Interviewer: The target is a DUF3892 domain-containing protein from Chloroflexota, possibly just one domain of it: MARAKFDIVIETVRYAADGRIEMARVFERRGAAFSDHVLLSREKLLEKIKSGKKCVTGQRTEFLAGTFKTDKPVQLIGDFISTSPGANKDLLENTPIF

The starting binder is an antibody Fv: VH: EVKLEESGGGLVQPGGSMKLSCAASGFKKNLLTVDWVRQSPEKGLEWVAEIEDKDEGYAIHYAESVKGRFTVSRDDSKSSVYLQMNSLRAEDTGIYYCSGFAKSYWGQGTLVTVSA VL: QVVLTQSPGIMSASPGEKVTITCSASSSVDYIYWFQQKPGTSPKLWIYSTSNLESGVPARFRGSGSGTSYSLTISRMEAEDAATYYCQQNYSYPQTFGGGTKLEIK

Predicted complex (target, then binder):
């Protein structure tokens, strides 16, 4: 099986009052396919990224199973979850808030 | 700040039993997946068992060398994970660590000595 | 199971030298981890997901690799870097560690 380019696609995000990510609505790789929407807390998202899951922002392409229009890689920078390389806060650029 | 502390180690005879505890304290977030890892001079670091959190169905995995003899469990209300060790053998001797949050946190370890 | 073979088993480096430690996997994995351990202490996560430095790890450390071949590099050895380094994989069960590389300062 070829190695996937990404394991998690963040489609929408919710920030807490303090500006940290509260939760993310994502698609997760399940073998050869992706799940339907799953809600991940900040802690779950952090653990998955640290455990080696490749995470990107994006959205599902309508009616094409497992097909996504991806935007930016998501990384841990210090204690922050961000798409921006110099981040000093949580920030998923261009990701709709829910 | 999250801290992990193992306890319950000591001297035990071959064939005996022992229960280790891993208590988390001072954390503002749940332990998610927890691993037991042991260390000995002869084998180095050796993964023993894993228990995942509620969202992952509390899935459990064991190293082949301990399967059937060791049982991992957790009590989320006490922020604790346990390792019940039965039918202990000399080769189970070592320092036992609990490790959480993608192995970002480690306890200081508890020594288990299995000797006649 | 995936066997991780570290090389060298023991090495020494002078201050300022470049150090490279390798970790070879018996079958392909997507990523590996590196841990630092000093005598009398617990292992510390040092590098996660092949190339990401854990918070507080000096920028002179670098992780790289893919498939079956991984490395940890120190661009300029410091006395405080003397420790044992372990690679680890959890891509497939059972999780496995390498045998360790003891790095000493000359």
């Amino acid at each position: 099986m070829a190695r996937a380019k990404f394991d998690i696609v963040i489609e929408t995000v919710r920030y807490a009052a303090d500006g940290r990510i509260e939760m993310a609505r994502v698609f997760e790789r399940r073998g050869a396919a992706f799940s339907d929407h799953v809600l991940l807390s900040r802690e779950k998202l952090l653990e998955k990224i640290k455990s080696g899951k490749k995470c990107v922002t994006g959205q599902r392409t309508e009616f094409l199973a497992g097909t996504f229009k991806t935007d930016k890689p998501v990384q841990l920078i210090g204690d922050f979850i961000s798409t921006s390389p110099g981040a000093n806060k949580d920030l998923l650029e261009n990701t709709p808030i829910f | 700040e999250v801290k992990l502390e193992e306890s319950g180690g000591g001297l035990v005879q071959p064939g005996g039993s022992m229960k280790l505890s891993c208590a988390a304290s001072g954390f503002k977030k749940n332990l998610l997946t927890v691993d037991w890892v042991r260390q000995s001079p002869e084998k180095g670091l050796e993964w023993v068992a894993e228990i995942e959190d509620k969202d992952e169905g509390y899935a459990i995995h064991y190293a082949e060398s301990v399967k059937g003899r060791f049982t991992v469990s957790r009590d989320d209300s006490k922020s604790s994970v346990y390792l019940q060790m039965n039918s202990l053998r000399a080769e189970d001797t070592g320092i036992y660590y609990c490790s959480g949050f993608a192995k970002s946190y480690w306890g200081q370890g508890t020594l288990v000595t299995v000797s006649a | 199971q995936v066997v991780l073979t570290q090389s060298p088993g023991i090495m020494s480096a002078s201050p300022g030298e470049k150090v490279t430690i390798t970790c070879s996997a018996s079958s392909s994995v997507d990523y590996i981890y590196w841990f630092q351990q000093k005598p009398g202490t617990s292992p510390k996560l040092w590098i996660y997901s092949t190339s990401n430095l854990e918070s507080g790890v000096p920028a002179r450390f670098r992780g790289s690799g893919s498939g079956t071949s991984y490395s940890l590099t120190i661009s300029r050895m410091e006395a405080e870097d003397a420790a044992t380094y372990y690679c680890q994989q959890n891509y497939s069960y059972p999780q496995t560690f390498g045998g360790g590389t003891k790095l000493e300062i000359k």

Where do they meet?

Designer: Mainly along the target's helix from Glu43 to Ser51. All structures and outcomes here are computed, not measured. Numbering runs sequentially along the heavy chain (HC) and light chain (LC).

HC Leu32 and Phe101 pack against the helix, while HC Asp53 and Glu56 pair with target Lys44, and Glu56 also with Lys48. HC Ala102 and Ser104 and LC Tyr48 and Glu54 surround target Lys50. LC Tyr31, Tyr33 and Ser49 hydrogen-bond to the backbone at the helix's end.

Interviewer: How would you characterise the effect of LC p.Tyr48Asp?

Designer: Very unfavourable: predicted binding suffers badly. This framework tyrosine rests against target Lys50 and Leu76, and with aspartate the complex cannot be placed reliably. An acid near a lysine sounds attractive, but burying a short, charged side chain beside a leucine may cost too much.

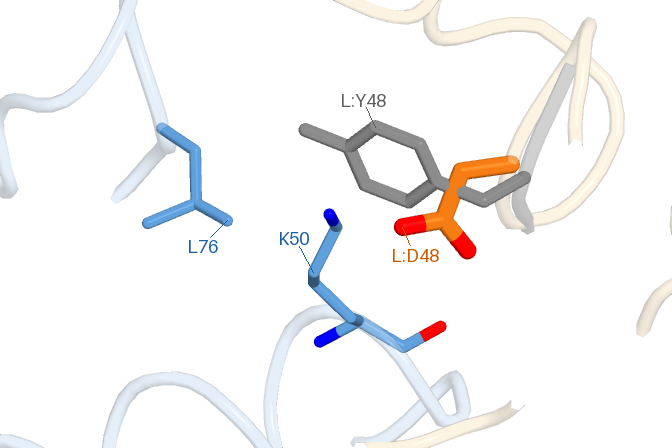
LC p.Tyr48Asp is overlaid on the earlier pose near target Lys50 and Leu76, with the old side chain gray, the new one orange and the target's residues blue. Only one of the repeated predictions is pictured each time, with dashes for its possible hydrogen bonds; some don't hold up in repeat predictions, and the text doesn't count them.

Interviewer: Is binding stronger or weaker with LC p.Val29Ser?

Designer: Neither; it is predicted to be about equal. Neither side chain at this CDR-L1 position keeps a steady hold on the target. Neighbouring LC Asp30 gains a salt bridge to target Lys54, without evident benefit, so we keep the starting design.

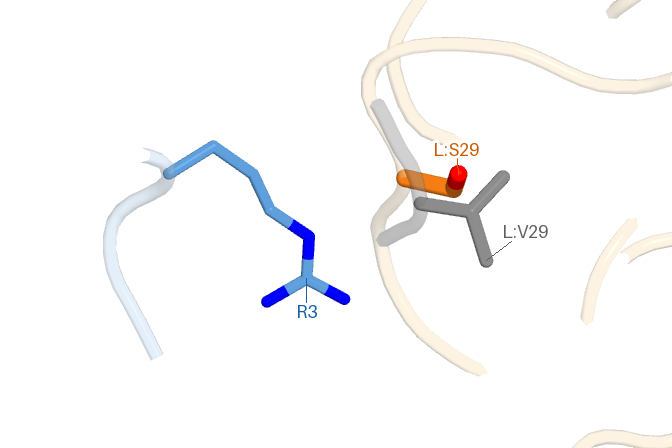
LC p.Val29Ser is shown near target Arg3, with the old binder overlaid on the new pose.

Interviewer: How does LC p.Tyr31Asn compare with the running best?

Designer: It probably outperforms it, and becomes the running best. The tyrosine hydrogen-bonds to the backbone of target Ser51 and lies against Gly52, whereas asparagine only grazes Gly52. However, LC Asn90 now bonds to the Ser51 backbone, and HC Asp55 pairs with target Lys44. The smaller side chain may let the Fv settle more comfortably.

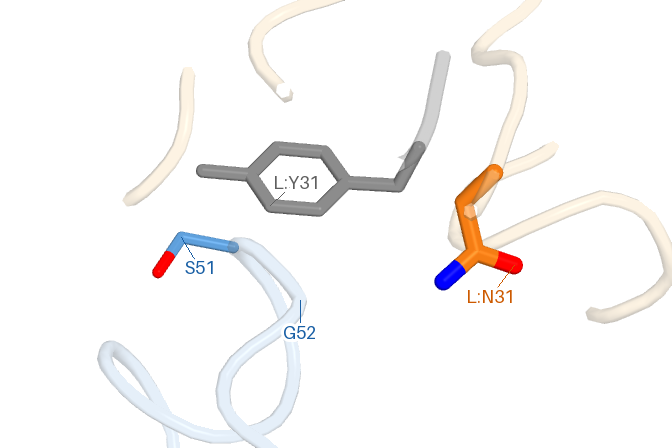
LC p.Tyr31Asn is shown beside target Ser51 and Gly52.

Interviewer: Does HC p.Leu32Phe/p.Phe101Ile with LC p.Ser28Ile/p.Tyr48Asp hurt or help?

Designer: It hurts predicted binding severely, leaving no trustworthy pose. In the running best, both HC residues pack on the helix, and LC Ser28 hydrogen-bonds to target Arg3, which an isoleucine side chain cannot do. Aspartate at LC 48 is already damaging alone, so we cannot judge the other mutations.

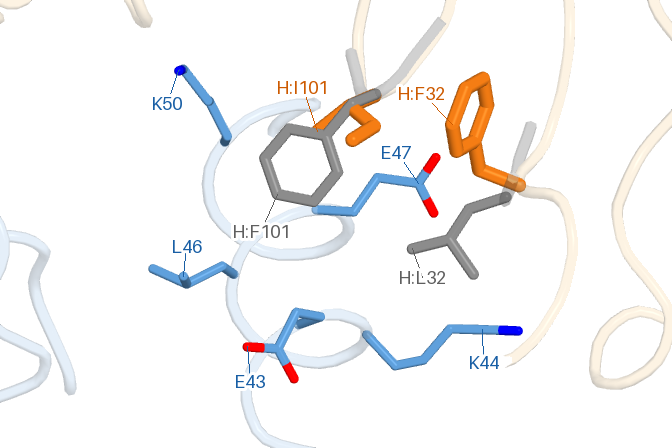
HC p.Leu32Phe/p.Phe101Ile is overlaid on the earlier pose beside target Glu43, Lys44, Leu46, Glu47 and Lys50.

Interviewer: What is the effect of LC p.Ser49Leu?

Designer: Favourable: modelled binding improves, and we carry it forward. This CDR-L2 position trades a hydrogen bond to the backbone of target Lys50 for packing against that residue. Lysine has a long hydrocarbon stem, which plausibly suits leucine. LC Asn52 also gains a bond to the backbone of target Leu76.

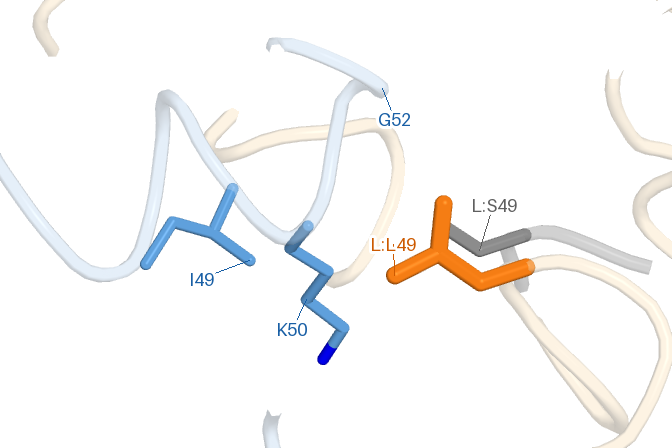
LC p.Ser49Leu is shown with target Ile49, Lys50 and Gly52.

Interviewer: Stronger or weaker with LC p.Asp30Glu?

Designer: About equal in the prediction, so the running best stays. Either acid forms salt bridges with target Arg3 and Lys54. The longer glutamate adds packing on Arg3, while HC Asp55 loses its pairing with target Lys44. Extra reach seems to buy little here.

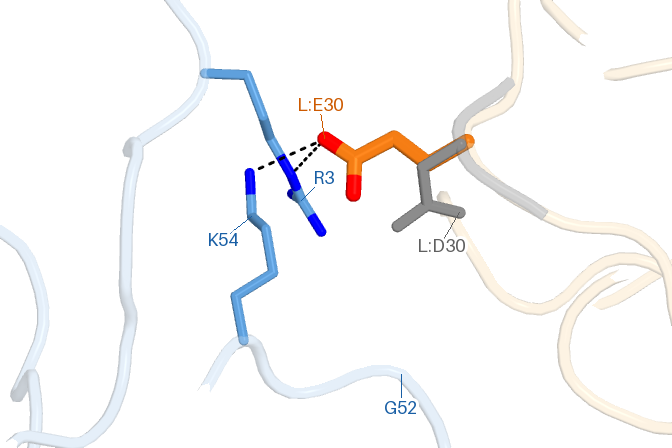
LC p.Asp30Glu is shown with target Arg3, Gly52 and Lys54.

Interviewer: How does HC p.Lys29Tyr/p.Glu52Lys with LC p.Asn31Tyr/p.Leu49Ser measure up?

Designer: It probably underperforms the running best by a wide margin. The LC mutations undo both earlier gains, despite restoring backbone hydrogen bonds. HC Tyr29 packs on target Glu43, which the lysine hardly reaches, and HC 52 has no steady contact either way. HC Asp53 and Glu56 now sit near target Glu47, where like charges may repel. The blame cannot be pinned on one mutation.

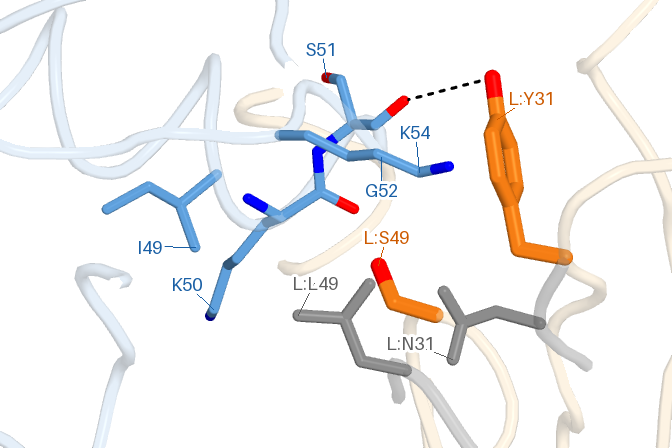
LC p.Asn31Tyr/p.Leu49Ser is shown with target Ile49, Lys50, Ser51, Gly52 and Lys54.

Interviewer: Does HC p.Phe101Leu hurt or help?

Designer: It is predicted to hurt, so phenylalanine stays. Both side chains pack on target Glu43, Leu46 and Glu47 from CDR-H3. Despite new hydrogen bonds elsewhere, HC Ala102 and LC Tyr33 lose their packing on target Ser51, and HC Asp55 its salt bridge. In this setting, the smaller residue may seat the helix less snugly.

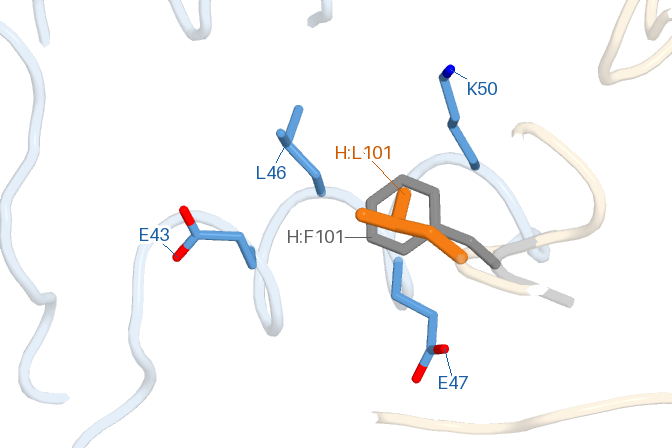
HC p.Phe101Leu is shown against target Glu43, Leu46, Glu47 and Lys50.

Interviewer: How would you describe the effect of LC p.Glu54Tyr?

Designer: Unfavourable: computed binding suffers. Glutamate forms a salt bridge with target Lys50, while tyrosine only brushes it, and HC Ser104 loses its hydrogen bond to that lysine too. LC Tyr33 gains packing there, but the charged tip apparently needs its polar partners. We keep glutamate.

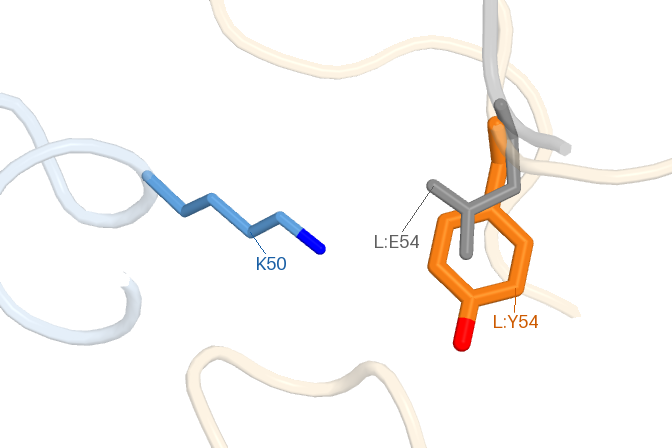
LC p.Glu54Tyr is shown beside target Lys50.

Interviewer: Is HC p.Lys29Ser/p.Phe101Leu with LC p.Tyr48Ser/p.Tyr93Asn stronger or weaker?

Designer: Stronger, by prediction, and the whole set enters the running best. Where HC Lys29 only skims target Ser41 and Glu43, serine hydrogen-bonds to Glu43 through both side chain and backbone. HC Phe27 and Lys28 also engage Glu43. HC Leu101 keeps the helix contacts, LC Ser48 still touches target Lys50, and LC 93 stays without a steady contact.

The closer CDR-H1 fit is a plausible explanation, but no mutation can take sole credit, and Leu101 alone is unfavourable. We do learn that LC 48 need not be aromatic.

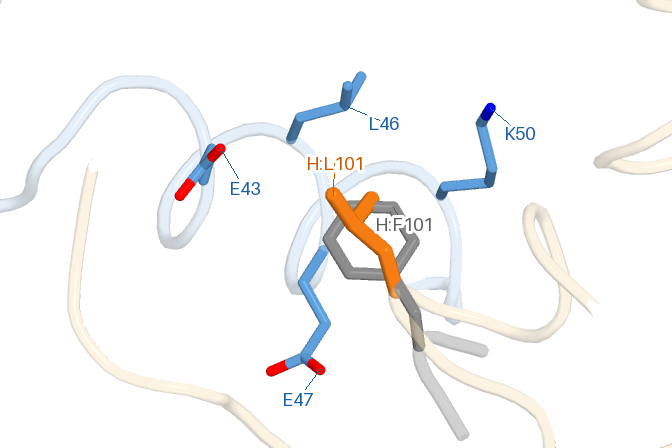
HC p.Phe101Leu is shown with target Glu43, Leu46, Glu47 and Lys50.

Interviewer: How does LC p.Leu53Met fare against the running best?

Designer: It probably matches it, and leucine stays. Both side chains make only glancing contact with target Gly78, so this hydrophobic swap has little to act on.

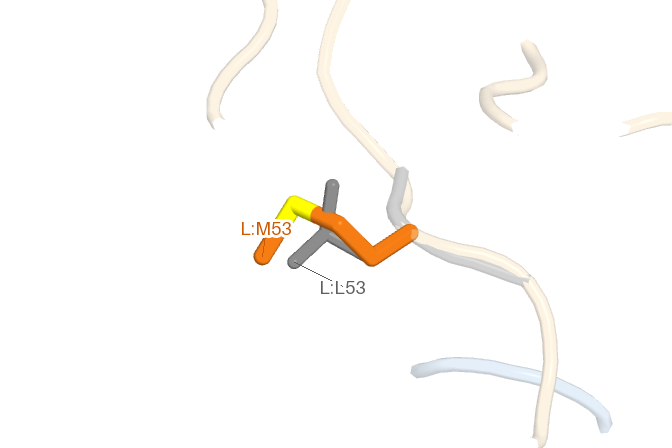
LC p.Leu53Met is shown, with no target residue near enough to draw.

Interviewer: Does HC p.Ser104Gly with LC p.Tyr33Lys/p.Leu49Tyr/p.Leu53Arg hurt or help?

Designer: It hurts greatly in the prediction, and no dependable pose emerges. In the running best, HC Ser104, LC Tyr33 and LC Leu49 all contact target Lys50, with Leu49 also reaching Ile49 and Leu76. Removing a hydroxyl, adding bulk and bringing positive charge near that lysine could each contribute, though their effects cannot be separated.

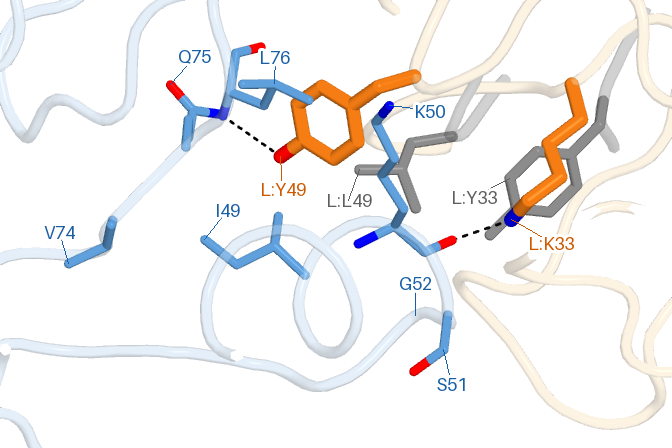
LC p.Tyr33Lys/p.Leu49Tyr is shown with target residues including Ile49, Lys50, Ser51 and Leu76.

Interviewer: What effect does LC p.His33 have in place of tyrosine, that is, LC p.Tyr33His?

Designer: An unfavourable one: predicted binding suffers. Tyrosine packs on target Lys50 and hydrogen-bonds to the backbone of Lys50 and Ser51. Histidine only grazes Lys50, and HC Ala102, LC Ser48 and LC Asn90 lose contacts nearby. The shorter ring probably cannot span the gap, so tyrosine stays.

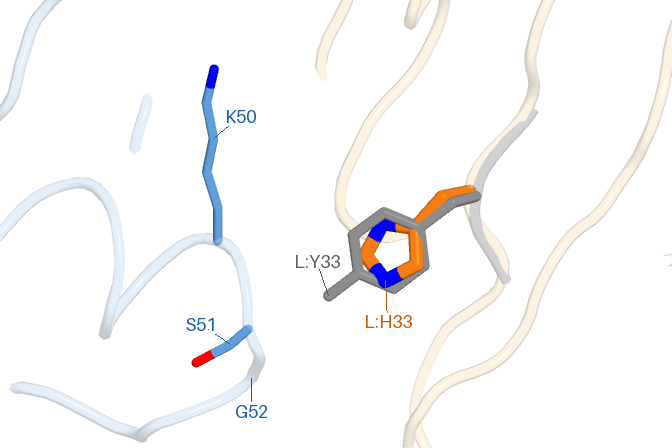
LC p.Tyr33His is shown beside target Lys50, Ser51 and Gly52.

Interviewer: Stronger or weaker with LC p.Tyr33Thr?

Designer: Weaker, as modelled, so it is dropped. Threonine has a hydroxyl but makes no steady contact, and the same neighbouring contacts vanish. A salt bridge from LC Asp30 to target Lys54 does not compensate. Together with histidine, this suggests the position needs tyrosine's reach as well as its polar tip.

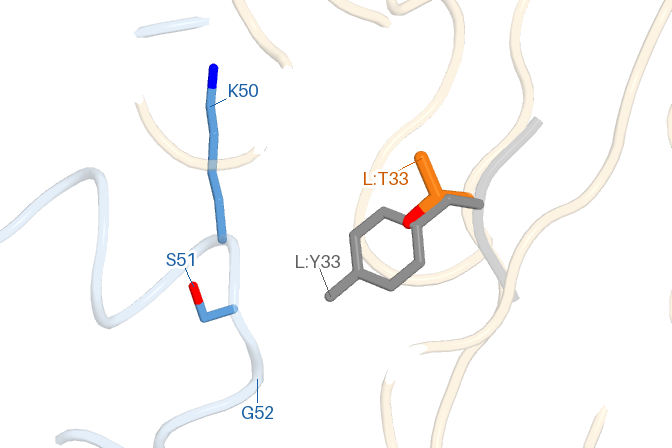
LC p.Tyr33Thr is shown beside target Lys50, Ser51 and Gly52.

Interviewer: How does HC p.Ser29Asn/p.Asp53Lys/p.Glu56Tyr/p.Ala102Asp compare with the running best?

Designer: It probably underperforms it heavily, with no credible pose. The mutations remove the acids that pair with target Lys44 and Lys48, and put a lysine in place of one. They also replace the serine bonded to target Glu43 and add charge where alanine packs on Lys50 and Ser51. Lost charge complementarity is a likely factor, but is not isolated.

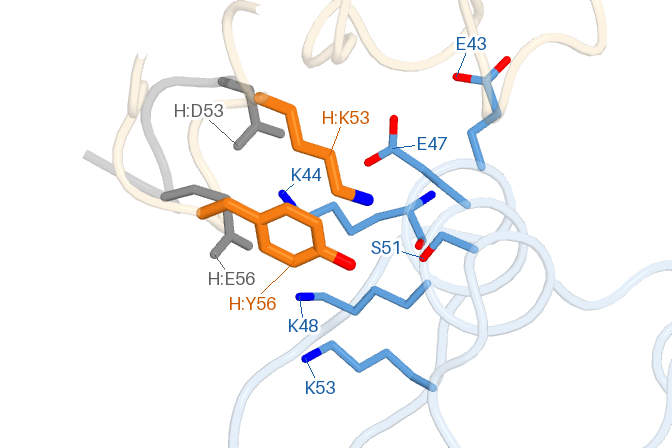
HC p.Asp53Lys/p.Glu56Tyr is overlaid on the earlier pose near target residues including Lys44, Glu47 and Lys48.

Interviewer: Which design comes out best overall?

Designer: The candidate carrying HC p.Lys29Ser/p.Phe101Leu and LC p.Tyr31Asn/p.Tyr48Ser/p.Ser49Leu/p.Tyr93Asn. It is predicted to bind far better than the start, with a confidently modelled interface.

Its sequence is: VH: EVKLEESGGGLVQPGGSMKLSCAASGFKSNLLTVDWVRQSPEKGLEWVAEIEDKDEGYAIHYAESVKGRFTVSRDDSKSSVYLQMNSLRAEDTGIYYCSGLAKSYWGQGTLVTVSA VL: QVVLTQSPGIMSASPGEKVTITCSASSSVDNIYWFQQKPGTSPKLWISLTSNLESGVPARFRGSGSGTSYSLTISRMEAEDAATYYCQQNYSNPQTFGGGTKLEIK

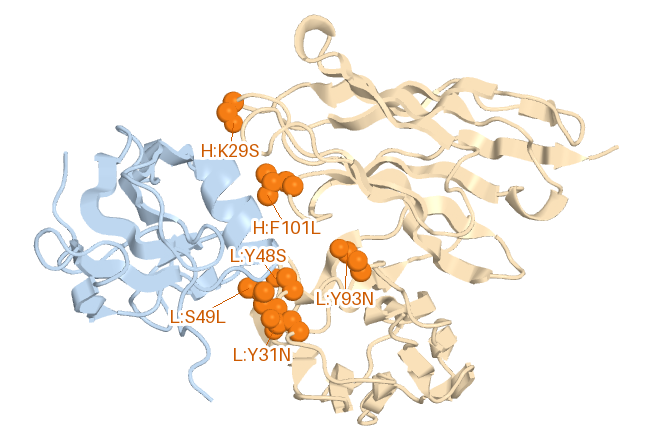
The final complex has the target in pale blue and the binder in pale orange, with side chains that differ from the start as orange spheres.

Interviewer: What does this target want from a binder?

Designer: The predictions favour enclosing target Lys50, with an acid at LC 54 and a hydroxyl at HC 104 for its charge, and leucine at LC 49 for packing. They favour tyrosine at LC 33 to reach the backbone at the helix's end, and asparagine over tyrosine at LC 31.

Along the helix, the best model has hydrophobic side chains at HC 32 and 101, acids at HC 53 and 56 facing target Lys44 and Lys48, and serine at HC 29 bonding to Glu43, though these last preferences rest on combined mutations.

The predictions argue against aspartate at LC 48, shortening LC 33 and giving up the acid at LC 54. Less directly, they also discourage adding positive charge opposite the target's lysines.